# Fitting an antibody to a charged site on a DUF302 protein

This site on a bacterial DUF302 domain-containing protein posed a problem of mixed chemistry. A helix presented a leucine among glutamates, lysine and arginine, with loops and further arginines nearby. Covering nonpolar surface is generally favorable, but stripping water from a charge is costly unless the binder supplies a partner for it.

The binder was an antibody Fv, with heavy (HC) and light (LC) variable domains, and residues are numbered sequentially along each chain. All structures and binding outcomes were computed predictions, not measurements.

Target sequence: MKAELPLTFGEALERVKRALLEQGFGTLTEVDVRAVLKEKLGMEFRRYAILGACNPRLSSRALAADLEAGLVLPCNVVVYEEGEKTVLLIADPETMMAPLGKPELDAVAREAKARLERVVAGLGS

Starting antibody: VH: QVQLVQSGAEVKKPGASVKVSCKASGYTFADHLTHWVRQAPGQGLEWMGYIYPKEGFIKYNEKFRGKATMTSDTSASTAYMELSSLRSDDTAVYYCARQRVEDLPMDYWGQGTTVTVSS VL: DIVMTQSPSTLSASVGDRVTITCKASQDIDKDVAWYQQKPGKAPKLLISDADTLESGVPSRFSGSGSGTEFTLTISSLQPDDFATYFCQQYFTGLRTFGQGTKLEIK

In silico complex, binder last:
Amino acid sequence: MKAELPLTFGEALERVKRALLEQGFGTLTEVDVRAVLKEKLGMEFRRYAILGACNPRLSSRALAADLEAGLVLPCNVVVYEEGEKTVLLIADPETMMAPLGKPELDAVAREAKARLERVVAGLGS
Amino acid sequence: QVQLVQSGAEVKKPGASVKVSCKASGYTFADHLTHWVRQAPGQGLEWMGYIYPKEGFIKYNEKFRGKATMTSDTSASTAYMELSSLRSDDTAVYYCARQRVEDLPMDYWGQGTTVTVSS
Amino acid sequence: DIVMTQSPSTLSASVGDRVTITCKASQDIDKDVAWYQQKPGKAPKLLISDADTLESGVPSRFSGSGSGTEFTLTISSLQPDDFATYFCQQYFTGLRTFGQGTKLEIK
């Protein structure tokens, strides 16, 4: 799932976190990729964040069905600067969970995707 | 045990302000949304907005933008709502309510704070 | 904003009656609906989440159903303790909206 936002990186990041929260996804982790690359490699990089988004109810259902679901939890959300715009990427839960092959995960992934599609739709306007 | 305890009833004159408190216990206050809901006498429930201390997010129903100011004190596990420039039609019961972690309905409510505005 | 419209506004019924309260959303909101009970002078109490999931401790005579735009709360055999005002509420978006309420009165 992808959207281009006519916002600065900072504005986009705040709105993405708020939209996620309003759809039941708290932000458990945040990686400042620019800061990490600068610190570890001395490399200059665009503003780029990786968020671990979690809905505890959906995550608990996924793990009850298959402990290996932890390989694809929390849901990754990427925000990065692109010129005067900011790009949002959200991992597709159906695509990420499909290789695990558990029918119960299909329902969890479908609900997670529906909520994340609402995040993208709300930000695109 | 989850509990929300609100400050006591207030009687105010038009033009004054009032600050209602909502003290949370039995859970990690900063990790949850706290909503404010208004009920005018004999009327229904009206959502005013929420505060989320962990990220510093505040959202207002546009009807109450400029009227209500929501704040929190994480160290005291307390949410606050201040109403400014009070008018007689601000007379209502004001509730705080917790939102469950999975972004579902408001599962625990404070007892309500009656604000009466009269000349 | 998503408008939640309840009907009826007032309902008169007797103990033992089956009653149904409806709530219509102005758009498809999947099953993101809650029902609350409010007695005079008291805070609302959550009865049902996700349109049909009964909250712990709520009597089994309460049930909910619906998806999309139409939702119902049913009390299968009305008890004296059930005379109250009932509200539906959507949580499909970051905004919360309540129905206008249904006052259930003793006949």

Each variant was made from, and compared with, the best design so far, called the parent sequence. Mutations were carried forward only where stated.

## 1. LC Asp32Ser/Gly94Glu

LC Asp32 in CDR-L1 formed a salt bridge with target Arg118, while LC Gly94 in CDR-L3 grazed target Glu22. The variant's predicted grip was far looser than before, and its pose was uncertain. Losing the salt bridge or placing an acid beside Glu22 could each have been responsible.

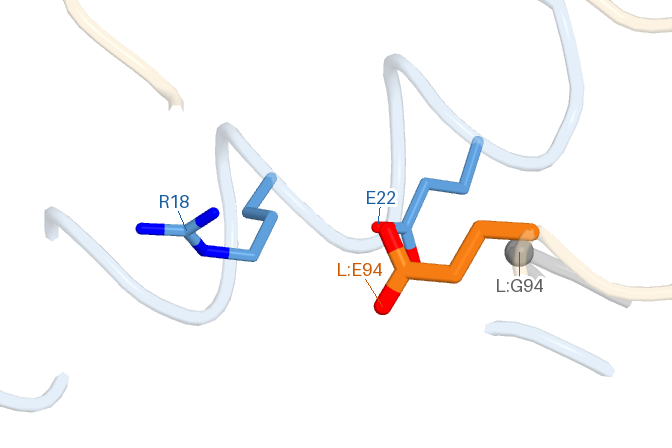
LC Gly94Glu laid onto the parent pose near target Arg18 and Glu22, with the old residue gray, the new side chain orange and target residues blue. Here and below, any dashes link polar atoms that lie close in one sampled model; the discussion ignores those that don't recur across predictions.

## 2. HC Tyr52Lys

HC Tyr52 in CDR-H2 rested against target Leu21. Were the binder to take on lysine here, the predicted result would be a large loss of binding. No reliable complex emerged, but a flexible, charged side chain was probably a poor substitute for a ring covering leucine.

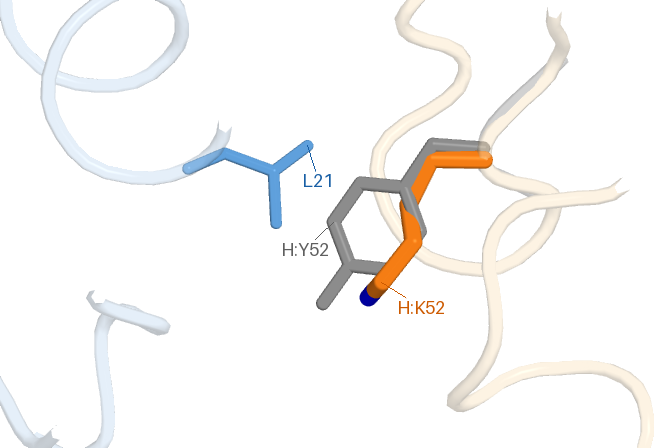
HC Tyr52Lys laid onto the parent pose beside target Leu21.

## 3. HC Lys59Trp

HC Lys59 in CDR-H2 lay against target Glu22 and paired with its charge. Consider tryptophan in its place, which greatly worsened modelled binding. Its contacts could not be assigned with confidence. The bulky, neutral ring presumably deprived Glu22 of a counter-charge and may have crowded it.

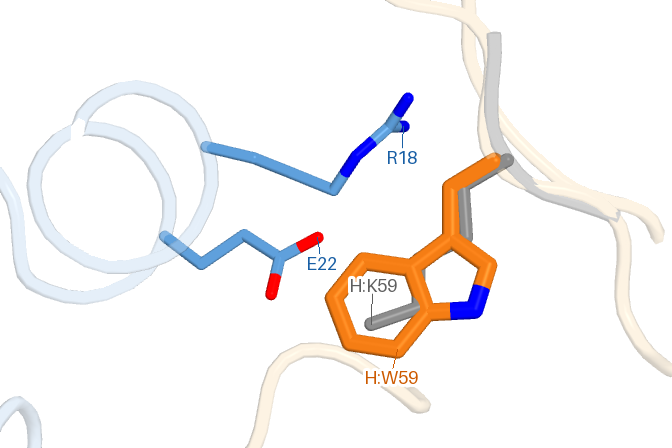
HC Lys59Trp laid onto the parent pose near target Arg18 and Glu22.

## 4. HC Val101Asp

HC Val101 in CDR-H3 made only glancing contact with target Gly24. With the parent sequence as the baseline, aspartate sharply lowered predicted affinity and left the binding geometry unsettled. A carboxylate may have been costly to shield from water where a small nonpolar group had sat.

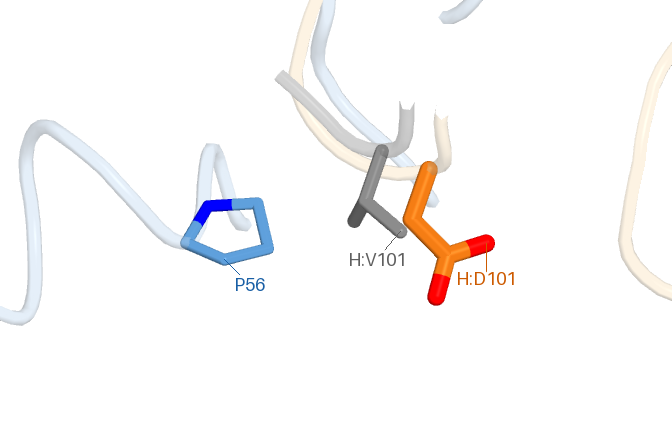
HC Val101Asp near target Pro56.

## 5. HC Gln99Asn/LC Phe92Tyr

HC Gln99 in CDR-H3 had no persistent target contact. LC Phe92 in CDR-L3 leaned on target Arg118 and shared a backbone hydrogen bond with target Gln23. On evaluation, this variant was predicted to bind more weakly than the parent sequence. It gave no dependable pose, and this comparison could not separate the shortened amide from the added hydroxyl.

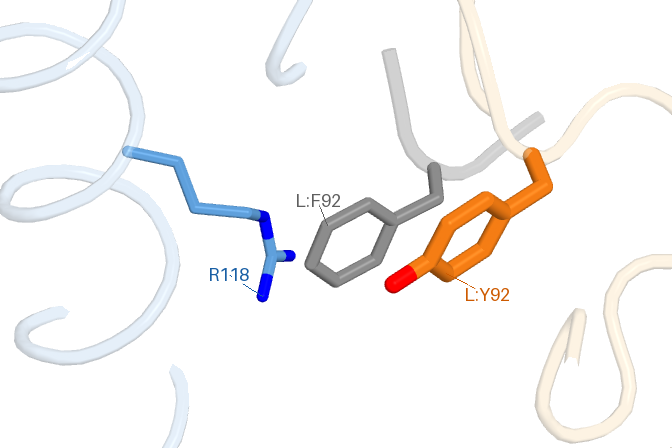
LC Phe92Tyr beside target Arg118.

## 6. HC Phe57Trp/LC Phe92Trp

HC Phe57 in CDR-H2 lay along the target helix, against Glu14, Lys17, Arg18 and Leu21, while LC Phe92 met target Gln23 and Arg118. With both rings enlarged, the computed grip was much looser than before. The antibody could not be placed reliably. Either indole might have been too large for the space that phenylalanine filled.

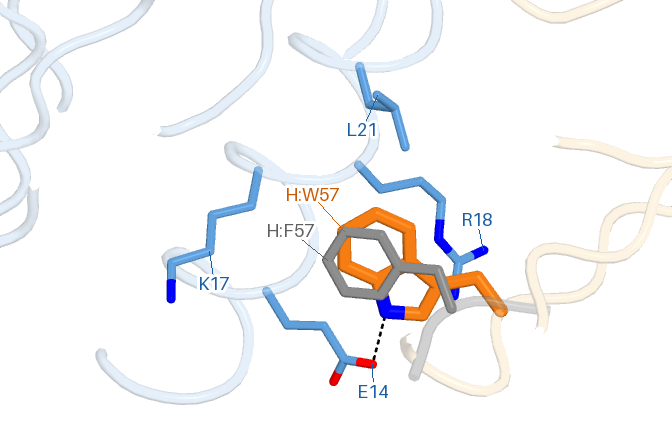
HC Phe57Trp with target Glu14, Lys17, Arg18 and Leu21.

## 7. HC Gln99Asn

This mutation shortened HC Gln99, which had no lasting target partner, by one methylene group. Were the binder to adopt it alone, a loss of binding would be expected. The pose was again uncertain, and contacts offered no explanation, though glutamine may have supported the shape of CDR-H3. This mutation could thus have accounted for variant 5, leaving the effect of LC Phe92Tyr unresolved.

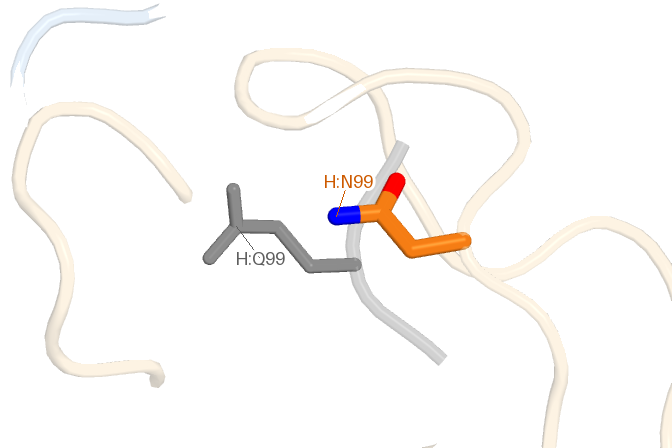
HC Gln99Asn, with no target residue close enough to draw.

## 8. HC Phe57Met

The ring of HC Phe57 covered target Leu21 and the neighboring Glu14, Lys17 and Arg18. Consider methionine here, which made predicted binding far worse and yielded no trustworthy pose. Hydrophobicity alone seemed insufficient. A flat, rigid ring probably suited the leucine and the hydrocarbon stems of the charged residues better than a flexible chain did.

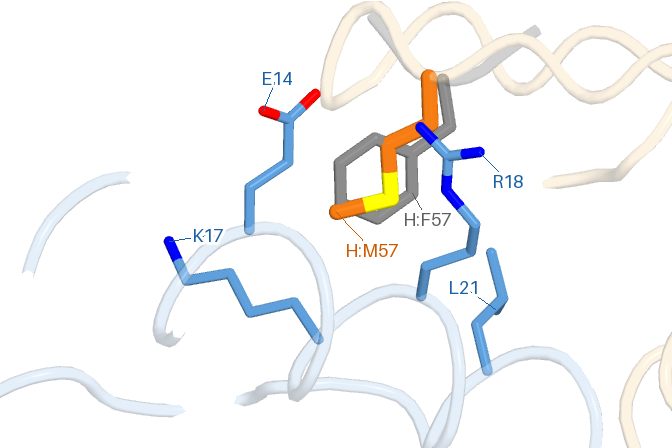
HC Phe57Met with target Glu14, Lys17, Arg18 and Leu21.

## 9. LC Gly94Tyr

LC Gly94 only brushed target Glu22. Relative to the parent sequence, tyrosine lowered computed affinity by a wide margin. Where the ring settled was unclear. There may have been no room for it, or CDR-L3 may have needed a backbone conformation that glycine adopts more easily.

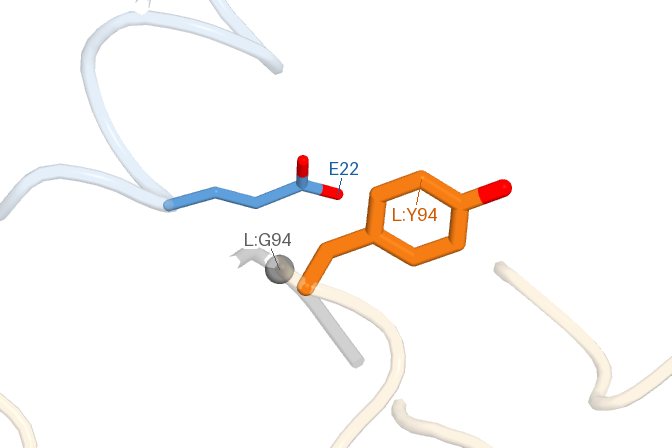
LC Gly94Tyr near target Glu22.

## 10. LC Gly94Ala

Alanine added just a methyl group to LC Gly94, at the edge of target Glu22. When evaluated, this binder was predicted to bind far more weakly than the parent sequence, with no well-defined complex. That so small an addition mattered suggested a very tight space or a backbone preference for glycine.

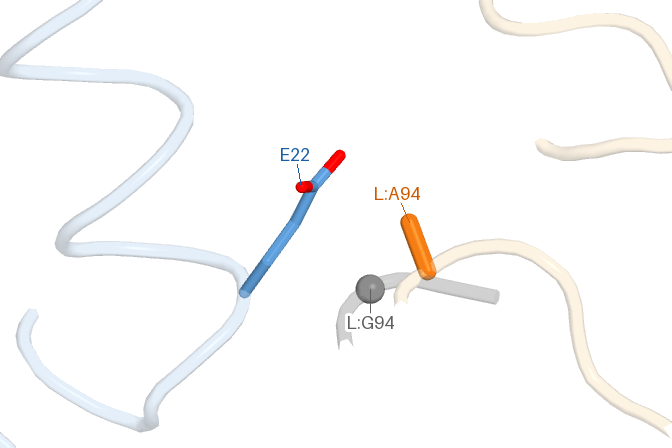
LC Gly94Ala near target Glu22.

## 11. HC His32Ala

HC His32 in CDR-H1 made no sustained contact with the target. The alanine variant's predicted grip was far tighter than before, and it became the parent sequence. Ala32 had no regular target contact either, but HC Val101 now packed against target Phe25. Removing the imidazole may have let CDR-H3 settle more favorably against the target.

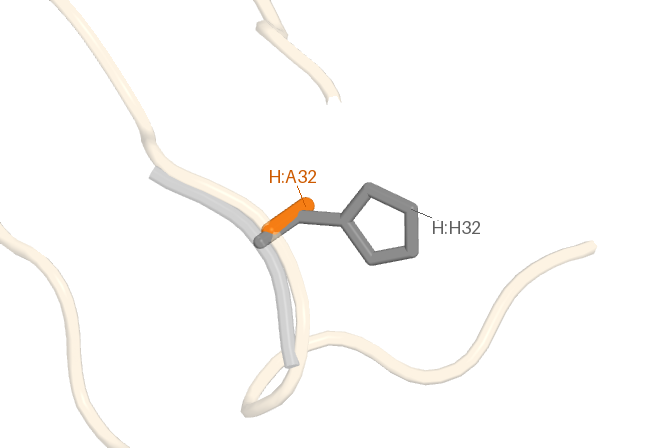
HC His32Ala, with no target residue within drawing range.

## 12. HC Phe57Asp

In the new parent sequence, HC Phe57 still covered target Glu14, Lys17, Arg18 and Leu21. Were aspartate to replace it, the modelled result would be a severe loss of binding. No convincing pose was obtained. Any attraction to Lys17 or Arg18 apparently could not repay the lost ring packing, and Glu14 may have repelled the acid.

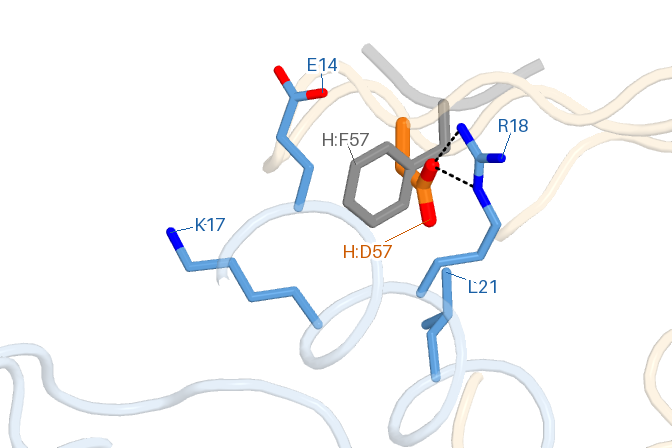
HC Phe57Asp with target Glu14, Lys17, Arg18 and Leu21.

## 13. HC Glu102Gly/Pro105Val

In CDR-H3, HC Glu102 had a backbone hydrogen bond with target Asn55 and lay against target Pro56 and Arg57, whereas HC Pro105 had no stable target contact. Consider the paired mutations, which improved predicted binding and were both carried forward.

Gly102 merely skimmed target Gly24, Asn55, Pro56 and Arg57, and Val105 found no regular partner, so direct contacts did not explain the gain. Adding glycine and removing proline both free the backbone, and either may have relieved strain in the loop.

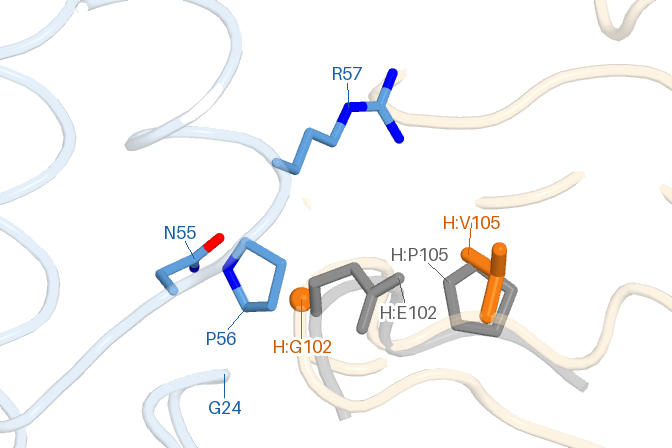
HC Glu102Gly/Pro105Val with target Gly24, Asn55, Pro56 and Arg57.

## 14. LC Val33Leu

LC Val33 in CDR-L1 adjoined the salt-bridging LC Asp32 but did not itself engage the target. With the parent sequence as the baseline, leucine kept predicted affinity about level and was not retained. Leu33 also stayed out of the interface, and the domain probably absorbed this conservative change.

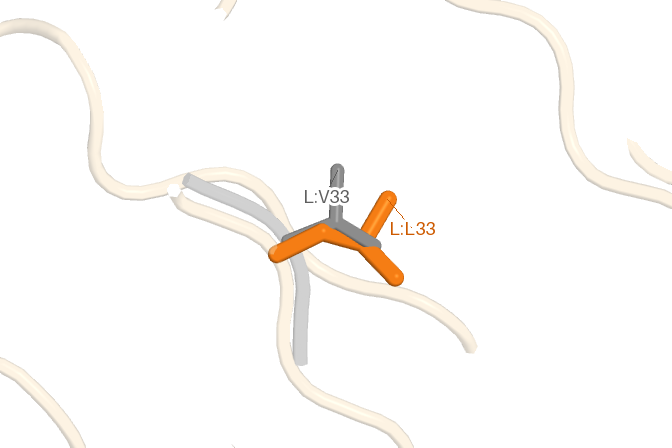
LC Val33Leu, with no target residue near enough to show.

## 15. HC Arg100Leu

HC Arg100 in CDR-H3 had no consistent contact with the target. On evaluation, the leucine variant was predicted to bind more strongly than the parent sequence, which it replaced. Leu100 gained no steady contact, so the effect was presumably indirect. Removing a positive charge may have eased the approach to an arginine-rich surface, or leucine may have supported the loop better.

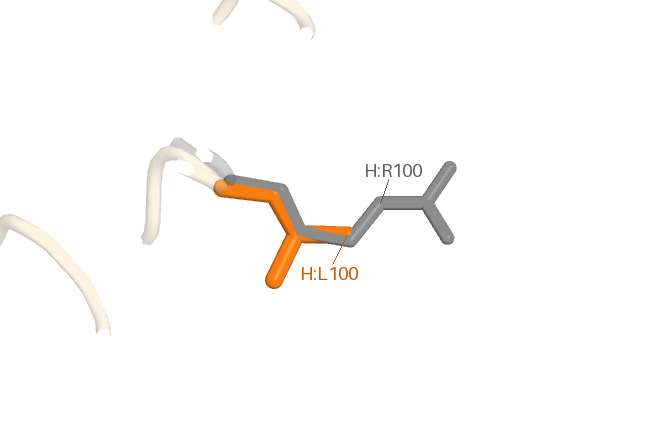
HC Arg100Leu, with no target residue close enough to appear.

## 16. HC Leu104Ile/LC Gly94Pro

HC Leu104 in CDR-H3 sat against target Gln23 and Gly24, and LC Gly94 lightly touched target Glu22. This variant's modelled grip was looser than before.

Ile104 kept the same partners, while Pro94 pressed against Glu22. That glutamate gained a salt bridge to LC Arg96 but lost both its packing and its salt bridge with HC Lys59. LC Asp32 also lost a salt bridge to target Arg115. Proline may have upset this network of charges, although neither mutation was tested alone.

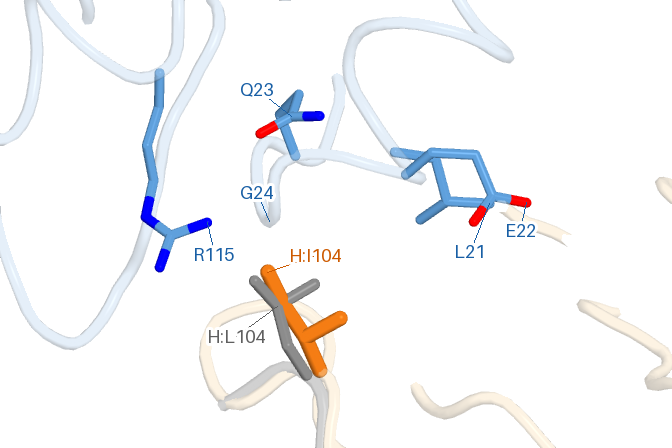
HC Leu104Ile with target Leu21, Glu22, Gln23, Gly24 and Arg115.

## 17. HC Tyr52Met

HC Tyr52 still lay against target Leu21. Were the binder to take on methionine here, the expected result would be a loss of binding. Met52 preserved the contact with Leu21, but probably offered a less rigid, less extensive surface than the ring. Together with the lysine result, this suggested a preference for an aromatic side chain.

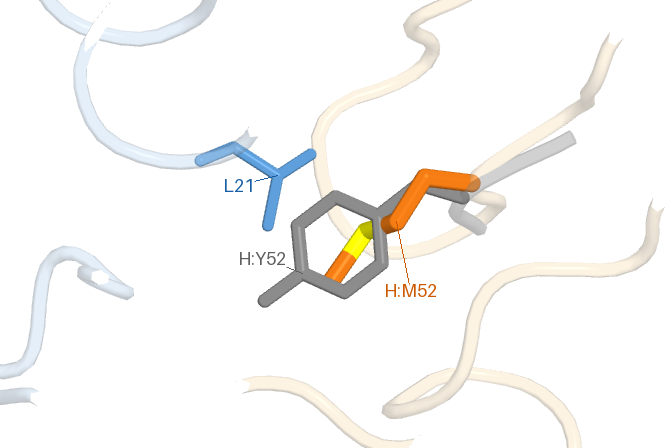
HC Tyr52Met beside target Leu21.

## What the predictions favored

The best design was variant 15, carrying HC His32Ala/Arg100Leu/Glu102Gly/Pro105Val and an unchanged LC. It was predicted to bind far better than the starting antibody, with a confidently modelled interface.

Final antibody: VH: QVQLVQSGAEVKKPGASVKVSCKASGYTFADALTHWVRQAPGQGLEWMGYIYPKEGFIKYNEKFRGKATMTSDTSASTAYMELSSLRSDDTAVYYCARQLVGDLVMDYWGQGTTVTVSS VL: DIVMTQSPSTLSASVGDRVTITCKASQDIDKDVAWYQQKPGKAPKLLISDADTLESGVPSRFSGSGSGTEFTLTISSLQPDDFATYFCQQYFTGLRTFGQGTKLEIK

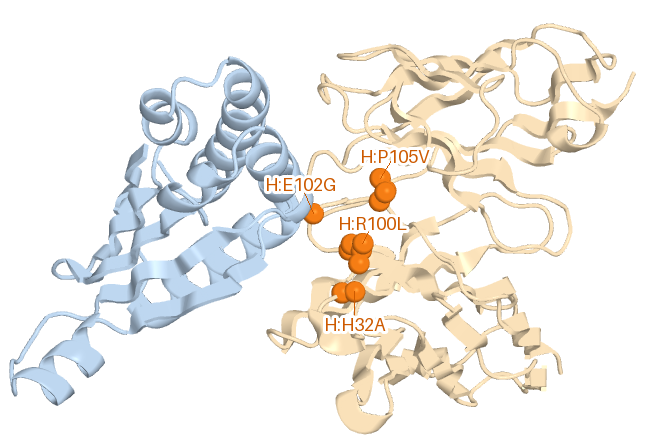
The final complex, with the target pale blue, the binder pale orange and the side chains that differ from the start as orange spheres.

The predictions favored a nonpolar cover for target Leu21, built from HC Leu33, Tyr52, Phe57 and Val101, with the original rings preferred at 52 and 57. Around it, the target's charges had polar partners. Target Glu22 took a hydrogen bond from HC Tyr50 and a salt bridge from HC Lys59. Binder acids met the target's bases: HC Glu55 paired with Lys17, HC Asp103 with Arg57, LC Asp30 with Arg118, and LC Asp32 with Arg115 and Arg118. HC Leu104 covered target Gln23 and Gly24, and LC Phe92 lay against target Arg118. Backbone hydrogen bonds joined HC Ile58 to target Arg18 and LC Phe92 to target Gln23.

The predictions argued against trading the CDR-H2 rings for flexible or charged side chains, putting a bulky neutral residue at HC 59 or an acid at HC 101, shortening HC Gln99, or replacing LC Gly94. They favored keeping the central contacts and adjusting the loops around them, with a small residue at HC 32, leucine over arginine at HC 100, and HC Gly102 together with Val105.